User: The target is a winged helix-turn-helix transcriptional regulator from Micromonosporaceae.

Target sequence: MSNVIKSVVNIIKLRWSVDILRALAKEPLRYTDLQLVITVSTGRTVYNRSFTEALRRLEDGRLIEHHIGPEGTAFYGLTQVGAELISLLDGLERWGARHPALC

Starting nanobody, numbered sequentially along the chain: EVQLVESGGGLVQPGGSLRLSCAASGFTISTYGMAWFRQAPGKEREFVAESKSPDNTKYGASVVGRFTMSRDDSKNTVYLQMNSLRAEDTAVYYCAAIRYRRGYGVTKYWGQGTLVTVSS

Predicted structure:
């Protein structure tokens, strides 16, 4: 039980991990498109090394996966577990917004 | 034919101002997120600004407070007002149009770029 929380924290604390999950919650995206939409949504430059490491860790954690999409193109998408996790994180953000003293 | 054509680049001294324009043809910008990016030689492309609508605009940290992006959907054109220019703003500036596709991926269009040089 505590091992699950520690495992999740170790994955989502990586730079871009939550941003990747949020972007893929909208729809499946290729590497370059995922990088682009995260850049636009955050206003921050997404450098390849940290981005690739975050993708690898999320995939190793089975929160995201590859799918073969139209014309044989590979897309990243959320797994069912990944989709459930981002829903929980959204709930945590709503809770935090109701409790601004928590900083 | 879909085109984005940037204009307004040039040579300017530090502290100066420039206004860039990006005219779209072959599609209407009203349903697109419109963005500015820049790329200096040998560097990765950097986000500058995005306008999803006239009152929904975001800026990159390096330009916030100095640059103002606007869009005029009736003229199918976006603008970038660049004030207090610095040497590190020297780059080719690109206009982009970005829209999610239903079910997968994004539609994206890029302009050819306009060069801005900030030098004393």
């Amino acid at each position: 039980m505590s091992n699950v929380i520690k495992s999740v924290v170790n994955i989502i604390k990586l730079r871009w991990s939550v941003d990747i999950l949020r972007a893929l919650a909208k729809e499946p995206l290729r590497y370059t498109d995922l990088q682009l939409v995260i850049t636009v949504s955050t206003g921050r430059t997404v450098y390849n090394r940290s981005f690739t490491e975050a993708l690898r860790r999320l995939e190793d954690g089975r929160l995201i996966e590859h799918h073969i999409g139209p014309e044989g193109t590979a897309f990243y998408g959320l797994t069912q577990v990944g989709a459930e996790l981002i829903s929980l994180l959204d709930g945590l953000e709503r809770w935090g917004a109701r409790h601004p003293a928590l900083c | 034919e879909v085109q984005l054509v940037e204009s307004g680049g040039g040579l300017v001294q530090p502290g100066g101002s420039l206004r860039l324009s990006c005219a779209a043809s072959g599609f209407t910008i009203s349903t697109y997120g419109m963005a500015w990016f820049r790329q200096a030689p040998g560097k990765e492309r950097e986000f500058v600004a995005e306008s999803k609508s006239p009152d929904n605009t975001k800026y990159g940290a390096s330009v916030v407070g100095r640059f103002t992006m606007s869009r005029d959907d009736s003229k199918n054109t976006v603008y970038l007002q660049m004030n207090s220019l610095r040497a590190e703003d020297t780059a080719v500036y690109y206009c982009a149009a970005i829209r999610y596709r239903r079910g997968y991926g994004v539609t994206k269009y890029w302009g050819q770029g306009t060069l801005v040089t900030v030098s004393s």

Model: All structures and binding changes here are computational predictions, not measurements.

User: Does Ile98Val+Arg101Leu in the binder make the association less stable?

Model: Yes, it is predicted to be far less stable, so the starting design remains the incumbent. In CDR3, Ile98 rests against target Leu36, while Arg101 only grazes target Glu27. The variant has no reliable docked position, and neither mutation can be blamed individually.

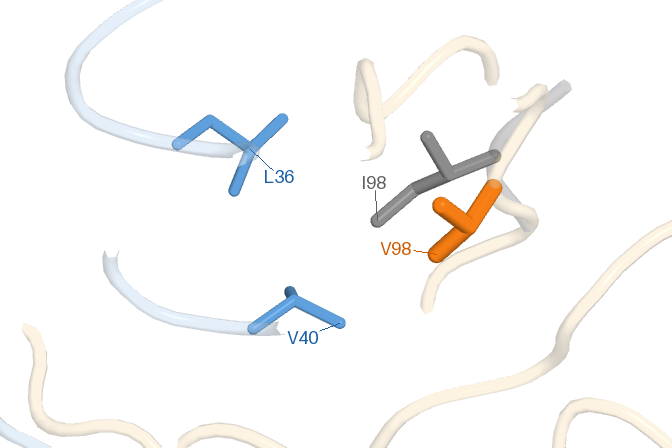
Ile98Val overlaid on the earlier pose near target Leu36 and Val40, with the old side chain gray, the new one orange and target residues blue. Here and below, any dashes link polar atoms that lie close in one sampled model; the description keeps to bonds found in a majority of the models.

User: Should Tyr104Phe+Lys108Leu bind worse than the incumbent?

Model: Yes, much worse in the model. Tyr104 lies against target Pro70 and Phe75, and its backbone hydrogen-bonds to target Glu27. Lys108 forms a salt bridge with target Asp33, though it also sits near the like-charged Arg30. Leucine cannot make that bridge, a possible cause, but the mutations come together and yield no dependable pose.

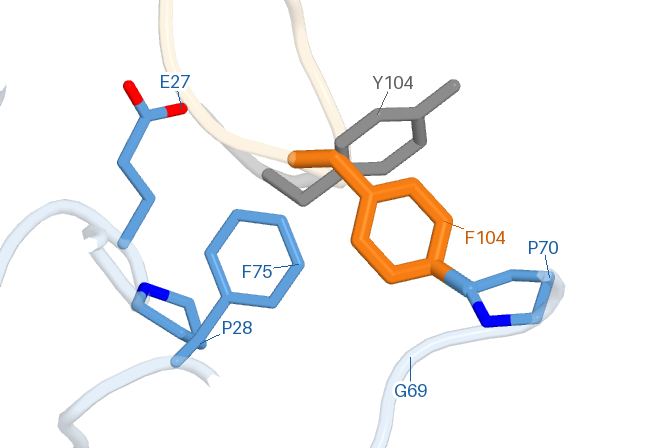
Tyr104Phe with target Glu27, Pro28, Pro70 and Phe75.

User: Would Gly105Asp be worth keeping?

Model: No, predicted binding falls sharply. Gly105 in CDR3 makes a backbone-to-backbone hydrogen bond with target Pro28, and with aspartate the binder cannot be placed with confidence. This close approach may leave little room for a side chain.

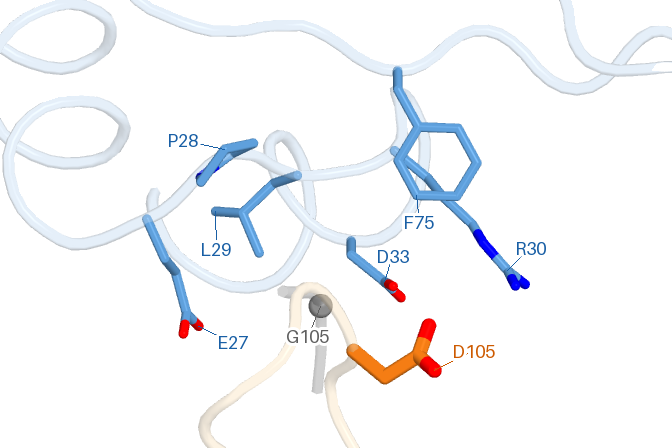
Gly105Asp with target Glu27, Pro28, Arg30 and Asp33.

User: Does Tyr59Ala do anything to binding?

Model: Yes, it greatly weakens computed binding. Tyr59 in CDR2 only brushes target Gly43, yet the variant has no convincing pose. So slight a contact does not explain the loss.

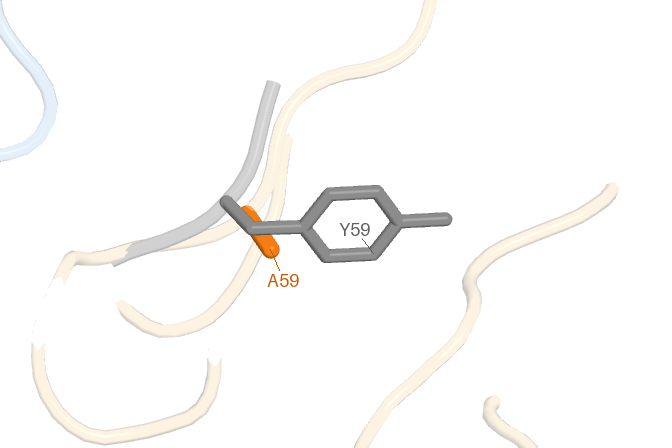
Tyr59Ala overlaid on the earlier pose, with no target residue close enough to draw.

User: Is Gly33Ser worse at binding than the incumbent?

Model: No, it is predicted to be equivalent, and the incumbent stays. Neither glycine nor serine at this CDR1 position keeps steady contact with the target. Binder Tyr104 picks up target Pro28, without evident benefit.

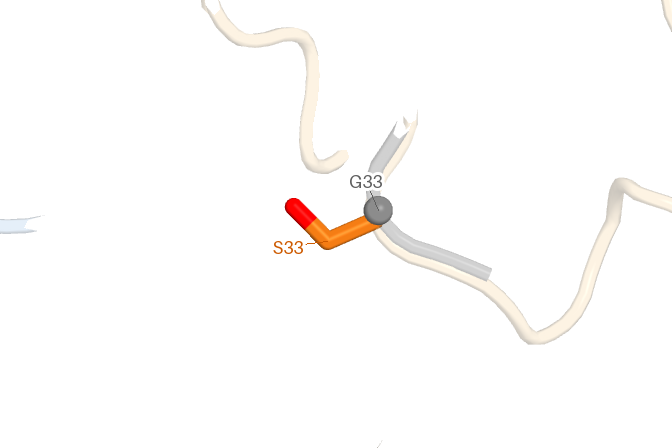
Gly33Ser, with no target residue close enough to draw.

User: Is Ile98Tyr stronger or weaker?

Model: Stronger by prediction, and it becomes the incumbent. Isoleucine touches target Leu36, whereas the longer tyrosine also reaches Val40 on the same helix. In the binder framework, Phe37 gains target Thr39, and Glu44 settles against target Asn48, hydrogen-bonding to its backbone. The gain may come from the ring covering more nonpolar surface, from these framework contacts, or both.

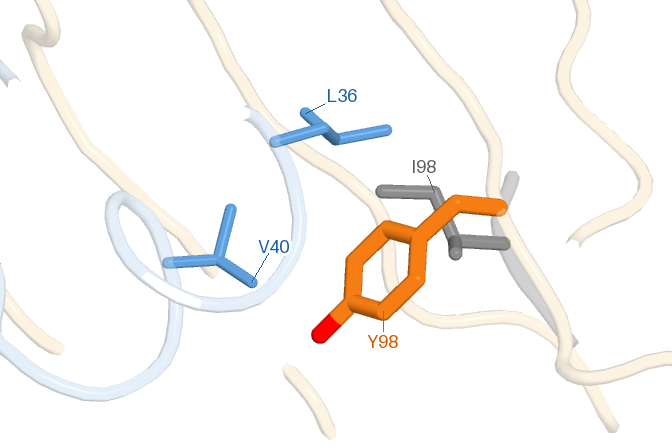
Ile98Tyr with target Leu36 and Val40.

User: Does Glu50Tyr destabilize the association?

Model: No, the modelled association becomes more stable, so Tyr50 is carried forward. Both residues at this CDR2 position contact target Val40, but an aromatic ring probably suits a valine better than a carboxylate, which is costly to shield from water.

The surroundings shift too. Binder Phe47 trades target Val40 for Arg44 and Thr45, and Tyr98 adds target Val37. Meanwhile, Tyr104 leaves target Pro70, and Gly105 loses its bond to target Pro28.

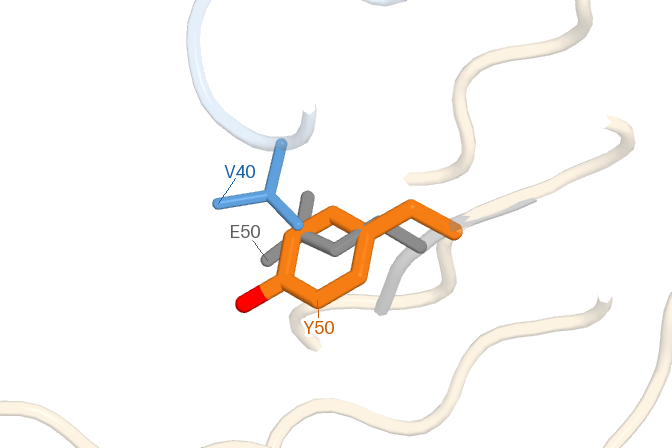
Glu50Tyr with target Val40.

User: Should Tyr100Trp bind worse than the incumbent?

Model: No, it is expected to bind better, and it takes over as the incumbent. Tyr100 in CDR3 sits among target Lys26, Glu27, Leu29 and Val37. Tryptophan keeps these neighbors, extends to Ala23 and hydrogen-bonds to Glu27. Its larger ring system, which carries a hydrogen-bond donor, seems well matched to a site mixing nonpolar surface with an acidic residue.

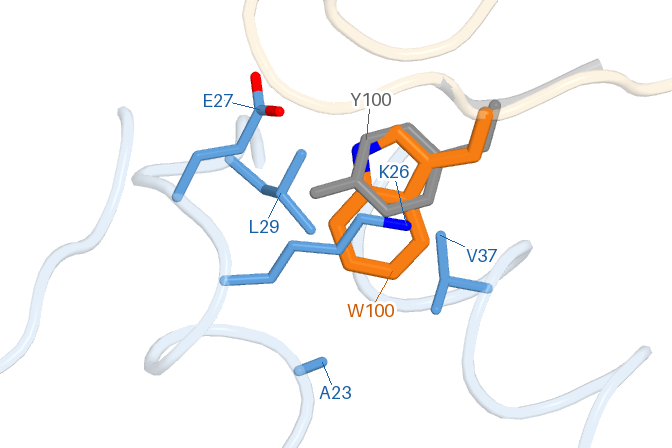
Tyr100Trp with target Ala23, Lys26, Glu27, Leu29 and Val37.

User: Would Lys58Arg be worth adopting?

Model: No, computed binding declines steeply. Lys58 in CDR2 lies against target Gly43. Arginine retains that contact and adds hydrogen bonds to the backbone of target Val40 and Ser41. The contacts do not account for the decline, and they show that extra hydrogen bonds need not improve a design.

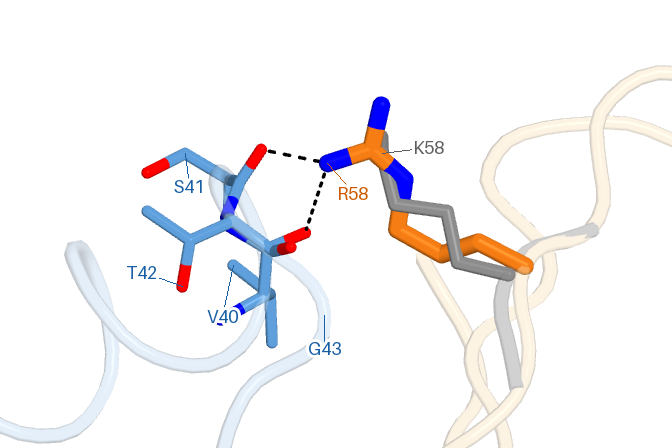
Lys58Arg with target Val40, Ser41, Thr42 and Gly43.

User: Does Arg102Ala affect binding at all?

Model: Yes, it weakens predicted binding severely. Arg102 in CDR3 packs against target Lys26, while alanine only skims Lys26 and Glu27. A long side chain probably provides useful packing here, even between residues of like charge.

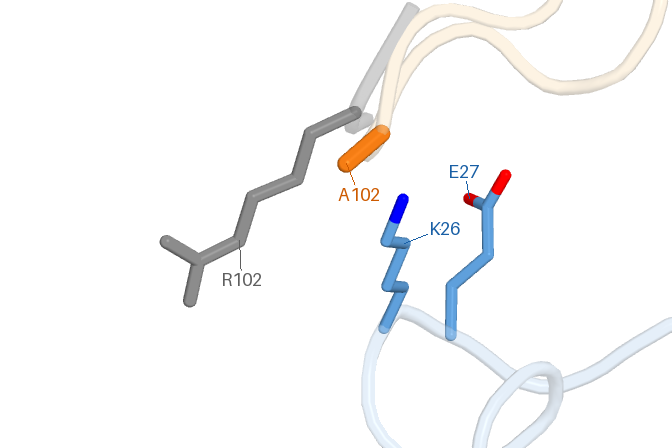
Arg102Ala with target Lys26 and Glu27.

User: Is Lys58Asn a poorer binder than the incumbent?

Model: Yes, far poorer in the model. The shorter asparagine gives up lysine's contact with target Gly43 and hardly reaches target Val40. Since arginine also fares badly, length or charge alone is apparently not enough, and the site may favor lysine's slender, flexible shape.

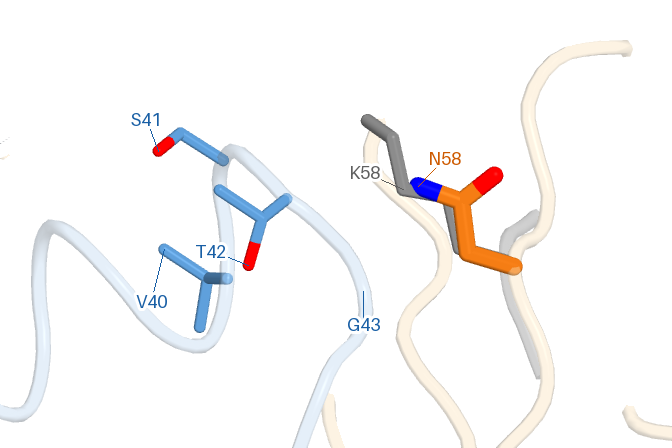
Lys58Asn with target Val40, Ser41, Thr42 and Gly43.

User: Is Gly105Tyr stronger or weaker?

Model: Much weaker, as predicted binding goes. In the incumbent, the Gly105 backbone hydrogen-bonds to target Glu27, and with tyrosine no trustworthy pose emerges. Aspartate has the same effect, suggesting that the loop needs glycine's small size or backbone freedom.

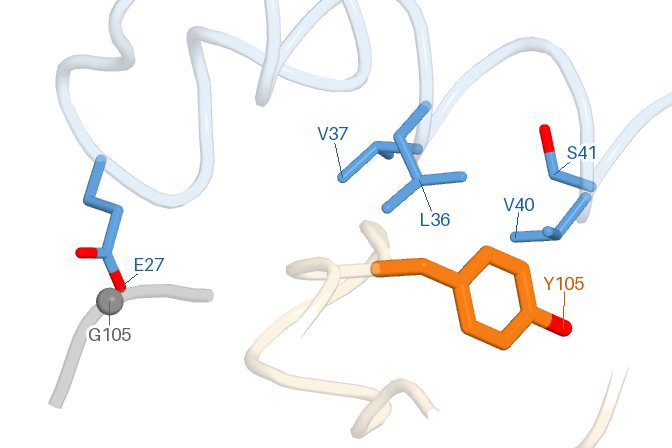
Gly105Tyr overlaid on the earlier pose, with target Glu27, Leu36, Val37 and Val40.

User: Does Tyr104Asp make the complex less stable?

Model: Yes, its predicted stability drops. Tyr104 now has only a glancing contact with target Glu27, and aspartate has no lasting target contact. Neighboring Gly105 also loses its bond to Glu27. A negative charge near that glutamate may push the loop away, or the ring may help hold the loop's shape.

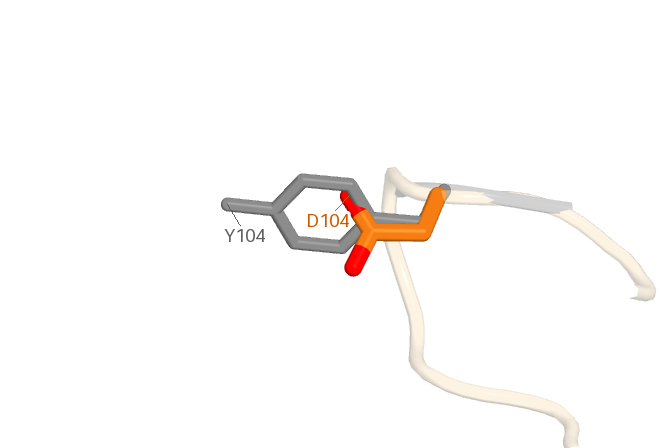
Tyr104Asp, with no target residue close enough to draw.

User: Should Tyr98Ile+Arg102Lys bind worse than the incumbent?

Model: No, it should bind better according to the model, and both mutations are carried forward. Restoring Ile98 keeps target Leu36 but gives up that position's contacts with Val37 and Val40. Lys102 lies against target Lys26, as arginine does.

Elsewhere, binder Phe47 regains target Val40, Lys58 contacts target Ser41, and the Trp100 backbone hydrogen-bonds to target Lys26, while Lys108 loses a hydrogen bond to target Thr32. Neither mutation can take sole credit, but with Tyr50 and Trp100 present, tyrosine at 98 appears dispensable.

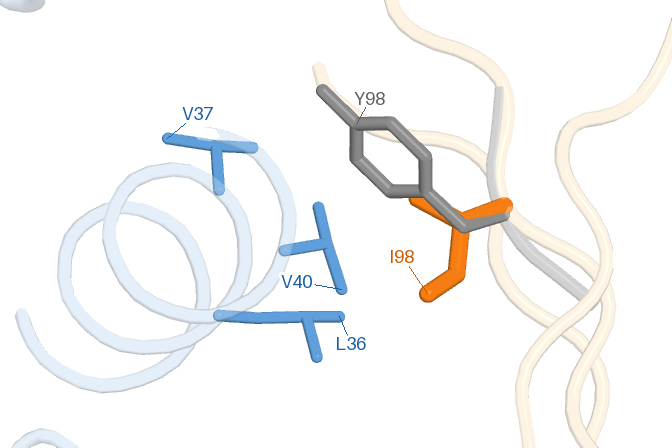
Tyr98Ile with target Leu36, Val37 and Val40.

User: Would Gly103Lys be worth keeping?

Model: No, modelled binding declines. Either residue hydrogen-bonds to target Glu27 through its backbone, and lysine adds no salt bridge. Other CDR3 contacts disappear: Trp100 loses its backbone bond to target Lys26, Lys102 leaves that same residue, and Val106 leaves target Val37. Glycine may permit a loop shape that keeps these neighbors seated.

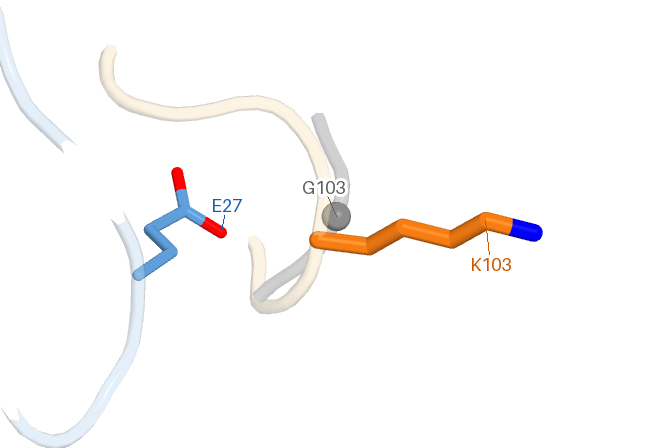
Gly103Lys with target Glu27.

User: Does Tyr50Trp+Tyr104Phe change binding?

Model: Not really. It is predicted to be neutral, so the incumbent stands. Trp50 covers target Val40 as tyrosine does, and Phe104 remains at the fringe of target Glu27. Binder Lys58 gains a hydrogen bond to the backbone of target Ser41. Both positions seem to tolerate another aromatic residue, although opposing effects could cancel.

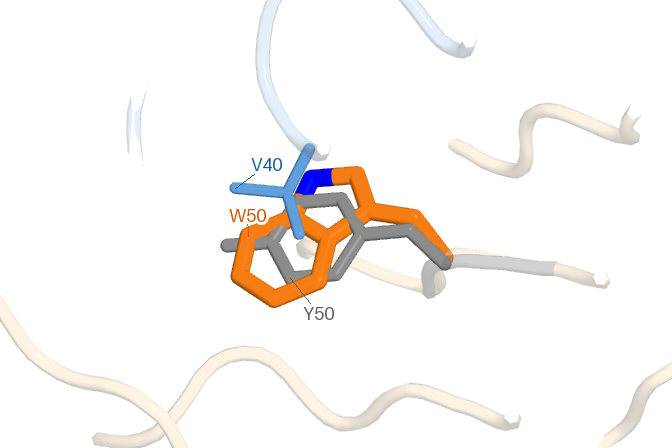
Tyr50Trp with target Val40.

User: Is Val106Asn worse than the incumbent?

Model: Yes, its computed binding is far worse. Val106 in CDR3 nestles against target Asp33 and Val37, whereas asparagine makes only faint contact with Glu27, Leu29 and Asp33. Binder Trp100 loses target Ala23 and its backbone bond to Lys26, and Phe47 loses target Val40.

New hydrogen bonds from binder Lys58 and Lys108 to target Ser41 and Thr32, respectively, do not compensate, nor does Trp100 reaching target Leu36. A polar amide probably cannot replace valine's nonpolar fit against the helix.

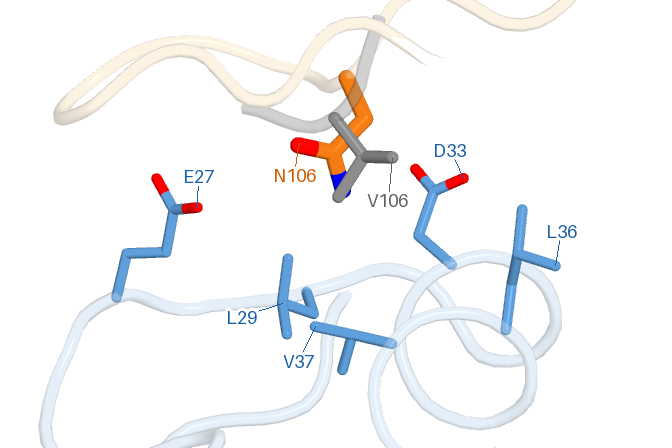
Val106Asn with target Glu27, Leu29, Asp33, Leu36 and Val37.

User: Is Arg101Ala stronger or weaker?

Model: Neither. The prediction is about equal, and the incumbent stays. Arg101 merely brushes target Lys26 and Glu27, and alanine brushes Glu27. Unlike its neighbor at 102, this side chain seems to contribute little.

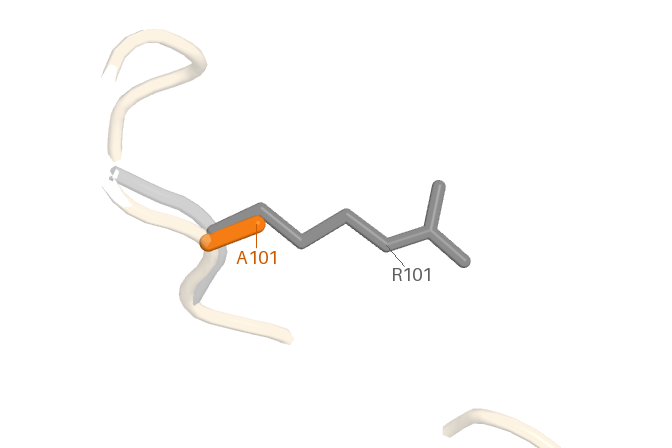
Arg101Ala, with no target residue close enough to draw.

User: Which design is best overall?

Model: The one carrying Glu50Tyr+Tyr100Trp+Arg102Lys, with position 98 back at its original isoleucine. It is predicted to bind far better than the starting design, through a confidently modelled interface.

Final sequence: EVQLVESGGGLVQPGGSLRLSCAASGFTISTYGMAWFRQAPGKEREFVAYSKSPDNTKYGASVVGRFTMSRDDSKNTVYLQMNSLRAEDTAVYYCAAIRWRKGYGVTKYWGQGTLVTVSS

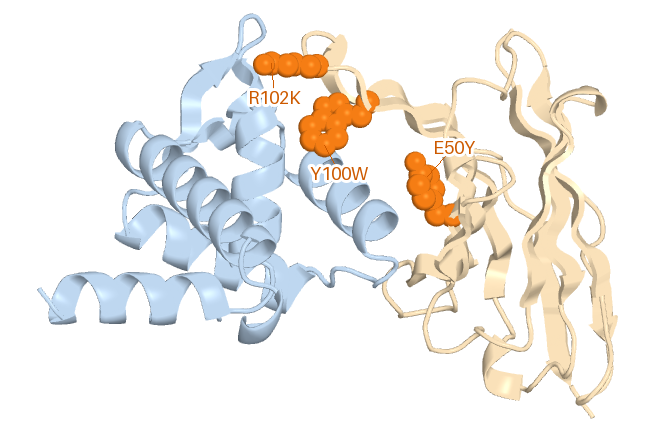
The final complex, with the target pale blue, the binder pale orange and side chains that differ from the start as orange spheres.

User: What does this target want from a binder?

Model: The predictions favor nonpolar cover for the target helix bearing Leu36, Val37 and Val40. The binder supplies an aromatic residue at 50, valine at 106, and isoleucine or tyrosine at 98 depending on context, supported by framework Phe37, Phe47 and Trp110.

Around target Lys26 and Glu27, they favor tryptophan at binder position 100, a long side chain such as lysine at 102, and glycines at 103 and 105, whose backbones bond to Glu27. The best design also keeps Lys58 against target Ser41 to Gly43, Glu44 against target Asn48, and Lys108 paired with target Asp33, though those last two residues are not tested alone.

The predictions argue against replacing those glycines or Lys58, putting an acidic residue at 50 or 104, making 106 polar, or trimming 59 or 102 to alanine. Extra hydrogen bonds are no reason to accept a mutation that disturbs the packing around them.